The target was the transcription factor YdeB from Neobacillus mesonae. Its binding site lay along a β-strand and extended over neighbouring strands, loops and helices.

Target sequence: MFQVGDYVVYPMQGAGVVEAIEEKEVLGEKRNYYVIKIPSSKMRVMIPVGKERKARIRLVSDRPTLEKVLNIFQHGQTDTTLSMKERYKINSDKLRTGNFKDGAEVVRDLMRINHNKALNQSEKQMLESARKLFVGELGLIKGISEKQATEWLKNKVV

Starting minibinder, 64 residues: GVRIYVFNPNDPTLKPVTDETPFSDSVKIIARKYDEDDDSSIFTIDIYDDDDSDDIYNVIIDPK

Co-folded model of the target and the binder:
């Protein structure tokens, strides 16, 4: 169960903060809802209390986890032998996990590949989405703005 | 499944969100399943606001 002030990640929507727990009547049924503000998406998301696991919401990653993930940008290898179709499937599967590390690998690999040769439209869209999710969570972990986190990311991927 | 509704605080009428949902003349909301062959609880929601307003949209997400 989350508390007001918790930083959370909603898979594919982004990272945000639990602003409130409110009772709301929806279609004739009263429930308590987490009210989650996700700044990157212009949304205030309301999730029924007790549905956290089904929604796959998790707490934002801690600093030790971030440090491991940042090492990936400096030392991990990108497989350049994959076809575009294979690469898209692998990266799509990683994003589906909602895992911070897996998302970082997608961002790293697509940024590296794009540096050498332009991505196709589908992978450009995937990179944009993955980058937004990554910098959103990164900003919350480090206590910096999304703009600052975006600039930080540009300087870290080699 | 998941049930998705959107509303504006100034108009509390709940609007169900499916694939592409017109919200107003200038605002459109798109909900897509992330993976066609996986759990339907994973999706993306994008809000397109032609007027680039500062409006915040309230989205109710109720996984079954």

All structures and binding outcomes here were computed, and only experiments could confirm them.

Initially, the binder's fifth strand paired with the target through backbone hydrogen bonds, from Y57, V59 and I61 to target K42, R44 and M46. Each round made several swaps in the best design so far, so no swap's effect was isolated. Swaps always refer to the binder.

## Round 1

Y57F/I61M/P63N ranked far worse than the start. Binder I61 had rested against target Y10, V45 and I47, and P63 against target K54 and A55. The variant could not be placed reliably. Flexible methionine and polar asparagine may have fitted these surfaces poorly.

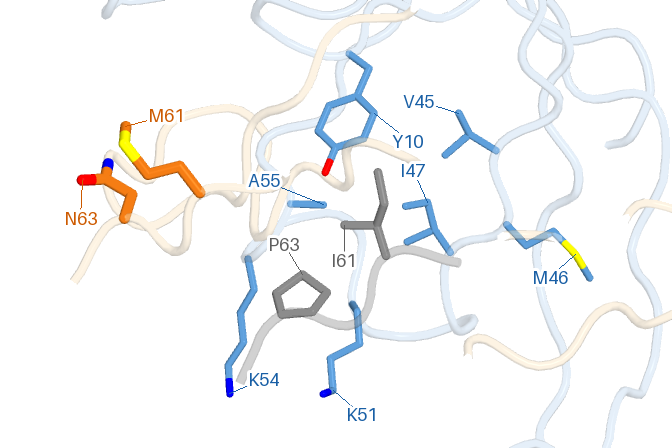
I61M and P63N on the earlier pose near target Y10, I47 and K54, with old side chains gray, new ones orange and target residues blue. Dashes in these pictures mark polar contacts in a single prediction; the text counts only contacts that most of the models share.

## Round 2

L14R/S41P/I56F was inferior to the start by the score. The larger F56 reached target K37 and P39 as well as its old partners. However, R14 gave up leucine's contact with target V26, and binder F7 lost target K24 and M46. These losses may have outweighed the gains, and proline may have disturbed the fourth strand.

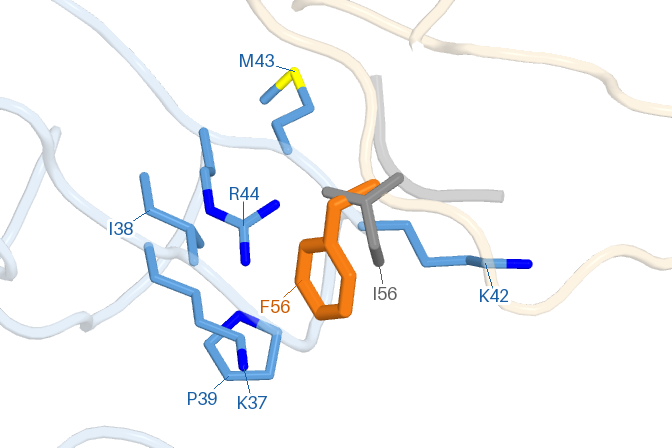
I56F beside target K37, P39, K42, M43 and R44.

## Round 3

R3Y/Y34I/K64Y ranked far below the start. It removed a positive charge near target R31, but also the tyrosine that had hydrogen-bonded to target S92 and touched M12, L95 and R96. No dependable binding arrangement emerged, leaving the cause unclear.

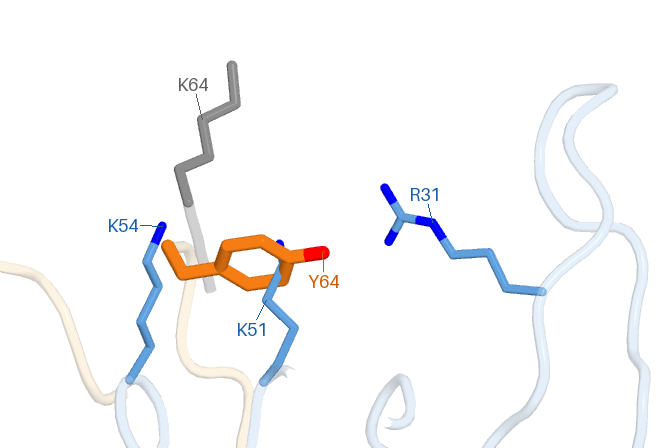
K64Y on the earlier pose, with target R31, K51 and K54.

## Round 4

With I47T/P63A/K64L, the design was far inferior to the start. Binder I47 had lain against target M43, and P63 against target K54 and A55. Shrinking both plausibly cost nonpolar contact, though the new complex was too uncertain to show it.

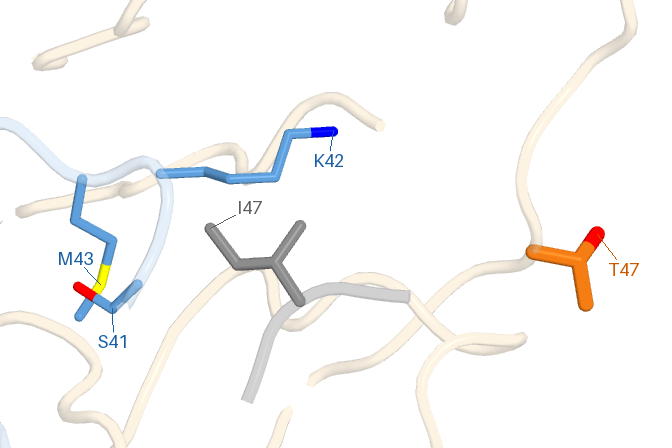
I47T on the earlier pose, near target S41, K42 and M43.

## Round 5

F7Y/Y34V/P63I/K64Q ranked better and became the best design so far. Y7 kept its contact with target M46 and gained a hydrogen bond to K24. I63 covered target P48 and K51 in addition to K54 and A55, and its backbone bonded to target R31. At binder position 64, the backbone bond moved from target K54 to K51.

V34 retained only target R96, so tyrosine's broader contacts were dispensable in this combination. Fuller packing at 63 may have helped, since isoleucine suits proline rings and the hydrocarbon stems of lysines.

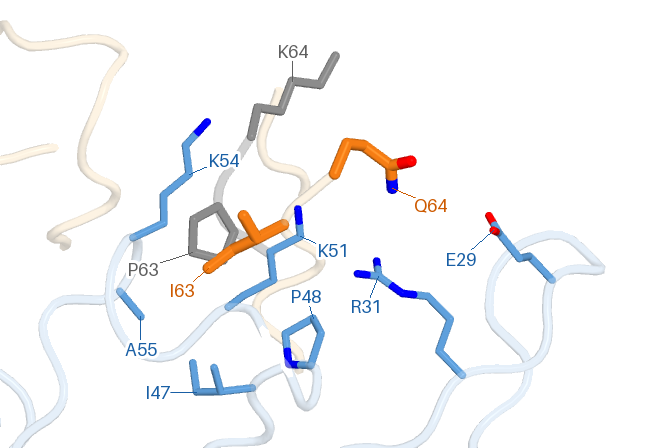
P63I and K64Q among target R31, P48, K51, K54 and A55.

## Round 6

L14P/S41V/D62P/Q64D ranked far worse than the round 5 design. Binder D62 had formed a salt bridge with target R31 and a hydrogen bond with Y33. Proline's side chain could supply neither and may have distorted the strand, but the variant had no trustworthy placement to inspect.

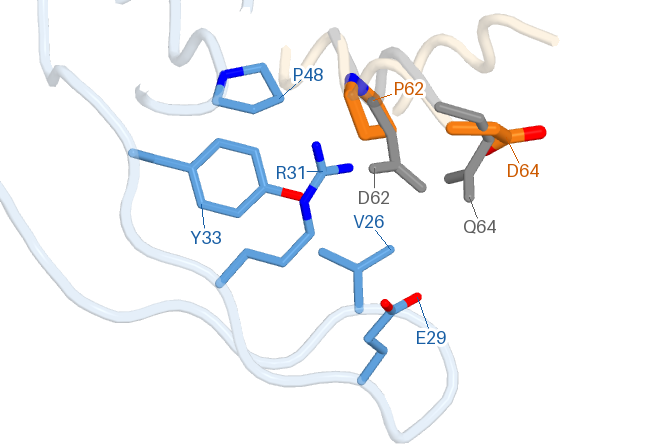
D62P and Q64D on the earlier pose, near target E29, R31 and Y33.

## Round 7

By the score, F43I/I45M/I61E was far inferior. Binder F43 had only grazed the target, while I45 met target M43 and I61 sat against target Y10, V45 and I47. The new contacts were unresolved, but pushing a charge into that last, largely nonpolar patch was probably costly.

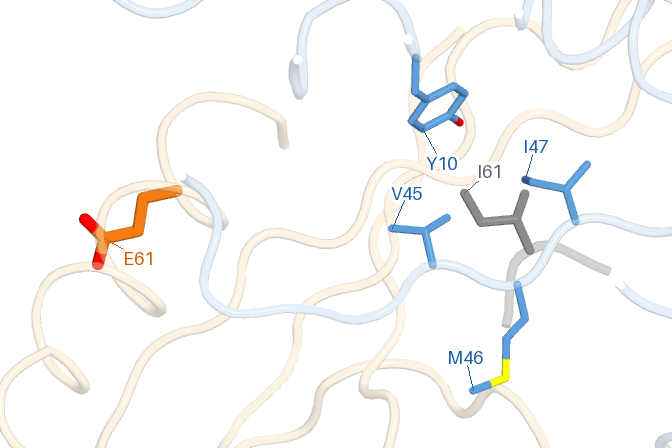
I61E on the earlier pose, facing target Y10, V45, M46 and I47.

## Round 8

R3D/D39E/I42P ranked worse. The binder adopted a different pose, in which none of the new residues held a lasting contact. Binder R3 and D39 had been marginal, but I42 had leaned on target P11 and R56. Proline, lacking a backbone NH, may have unsettled its strand.

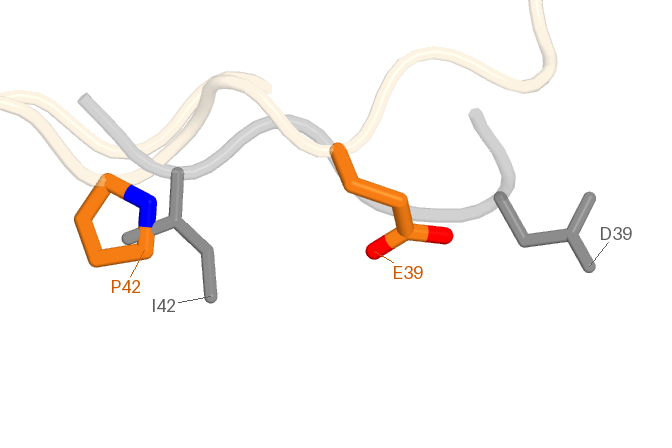
I42P and D39E, with the old binder laid onto the new pose and no target residue close enough to draw.

## Round 9

V34T/I42K/I47E proved far inferior by the score. T34 still touched target R96, but K42 replaced packing with a positive charge near target R56. E47 gained hydrogen bonds to target S41 and K42 while remaining against M43. Charge repulsion and the cost of stripping water from glutamate may have exceeded those gains.

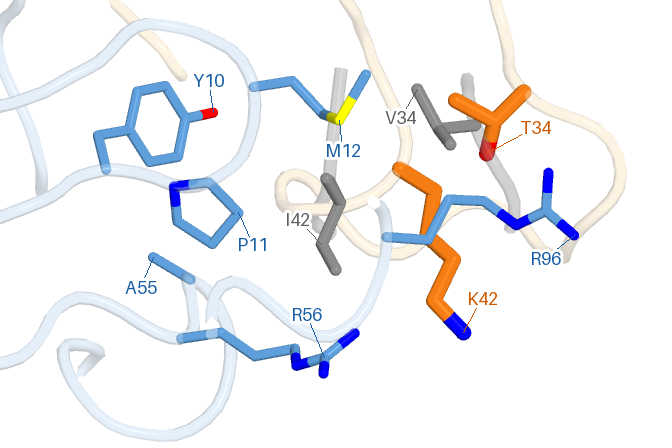
I42K and V34T with target P11, M12, R56 and R96.

## Round 10

S40E/V59W/D62Y/I63E ranked far worse. The swaps removed the acid paired with target R31, put a bulky ring where valine had met target M43, and charged the position facing target P48 and A55. Any of these could have hurt, and the model settled on no reliable complex.

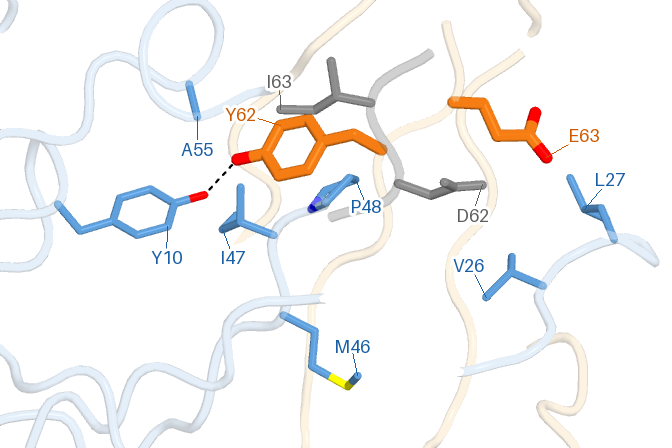
I63E and D62Y with target V26, M46, P48 and A55.

## Round 11

The V34M/N58L/V59I variant was far inferior by the score. M34 only brushed target R96, and binder Y7 lost target M46. Yet L58 added contact with target R44, and I59 preserved valine's packing and backbone bonds. These modest changes did not explain so large a drop.

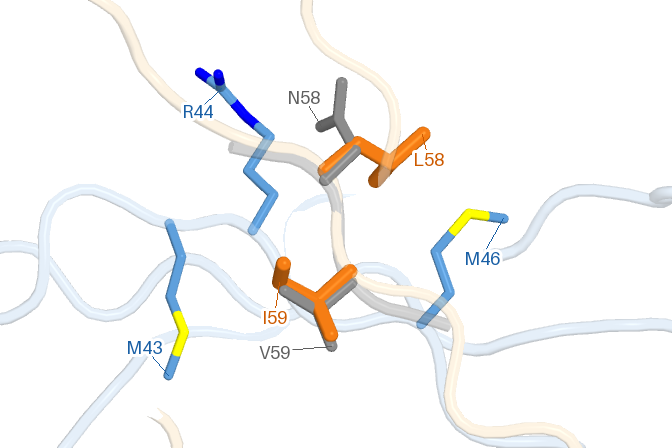
V59I and N58L alongside target M43, R44 and M46.

## Round 12

P9K/D55E/I61V was superior to the round 5 design, and all three swaps were carried forward. Binder position 9 still made no stable contact, and 55 still only grazed target K42. V61 kept the backbone pairing with target M46 and contact with I47, but no longer reached Y10 or V45. The contacts offered no clear reason for the gain.

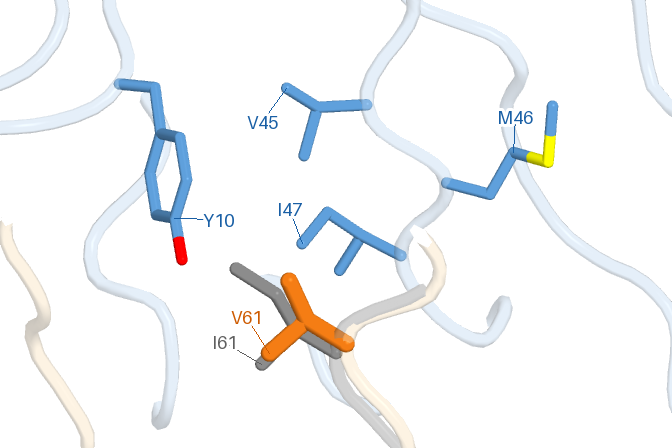
I61V beside target Y10, V45, M46 and I47.

## Round 13

D54L/I56N/V61N/I63V ranked far worse than the round 12 design. N56 lost isoleucine's contacts with target K42, M43 and R44, and the shorter V63 lost target P48 and A55. L54 remained peripheral. Although N61 gained a hydrogen bond to target Y10, this apparently could not offset the lost packing.

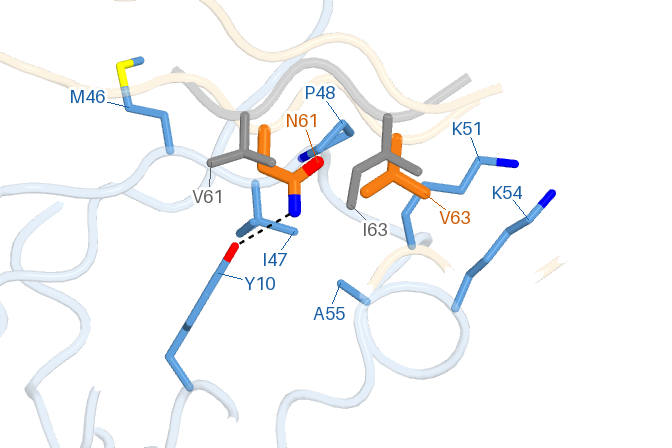
I63V and V61N near target Y10, I47, P48 and A55.

## Round 14

Y5F/E55G/Y57L/I63T came out far inferior. F5 added contact with target L27, and L57 maintained the strand pairing. T63, however, lost target P48, K54 and A55, and binder D52 lost a salt bridge to target K42. A smaller, polar residue at 63 and a loop loosened by glycine were both plausible causes.

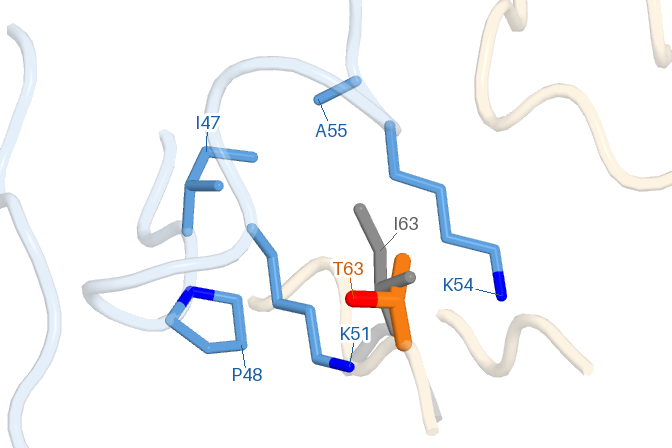
I63T with target P48, K51, K54 and A55.

## Round 15

D35E/T44K/D50E ranked better, giving a new best design so far. Binder D35 had lacked a steady partner, whereas the longer E35 formed a salt bridge with target R56. K44 touched target M12 as threonine had, and position 50 stayed out of contact. A backbone bond to target Q13 shifted from binder F43 to I45. The added reach at 35 may have contributed to the gain.

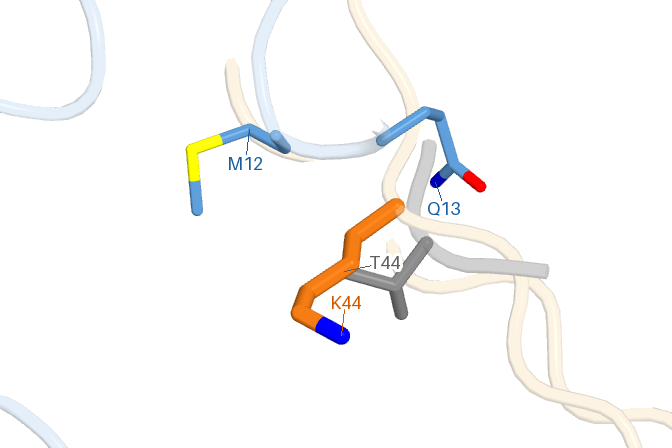
T44K next to target M12 and Q13.

## Round 16

V34I/E35D/I42T ranked far worse than the round 15 design. Binder V34 had touched target R96, while E35 and I42 both engaged target R56. The variant's position was uncertain. Earlier best designs had tolerated D35, suggesting that the other swaps, or the combination, mattered more.

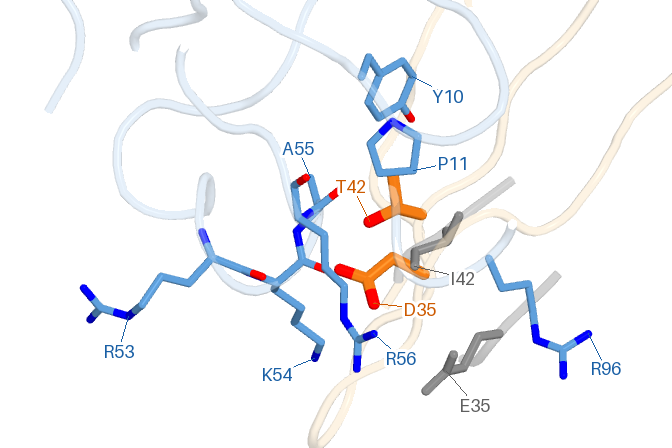
I42T and E35D on the earlier pose, near target P11, R56 and R96.

## The final design and its lessons

The round 15 design was best overall and ranked far better than the start, with a confidently predicted interface. It carried F7Y/P9K/Y34V/D35E/T44K/D50E/D55E/I61V/P63I/K64Q.

Final sequence: GVRIYVYNKNDPTLKPVTDETPFSDSVKIIARKVEEDDDSSIFKIDIYDEDDSDEIYNVIVDIQ

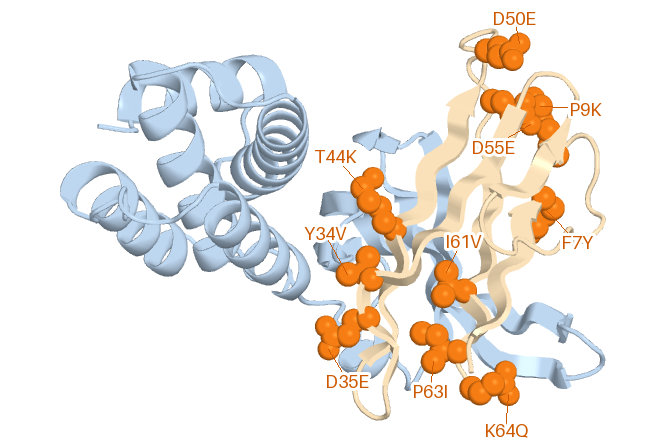
The final complex, with the target pale blue, the binder pale orange and side chains that differ from the start as orange spheres.

The predictions favored a binder strand whose positions 57, 59 and 61 paired with the backbone of target K42, R44 and M46. Branched nonpolar side chains surrounded this pairing: binder I45, I47, I56 and V59 around target M43, valine or isoleucine at 61 against target I47, and isoleucine at 63 spanning target P48 and A55.

Around that core, they favored matched polar partners: binder Y7 for target K24, binder D62 for target R31 and Y33, and binder E35 for target R56, with nonpolar I42 packed against the same arginine.

Because swaps came in groups, the cautions remained inferences. The predictions argued against proline within the contacting strands, positive charge beside target R56, polar replacements at binder 42, 47, 56 and 61, and anything smaller or more polar than isoleucine at 63.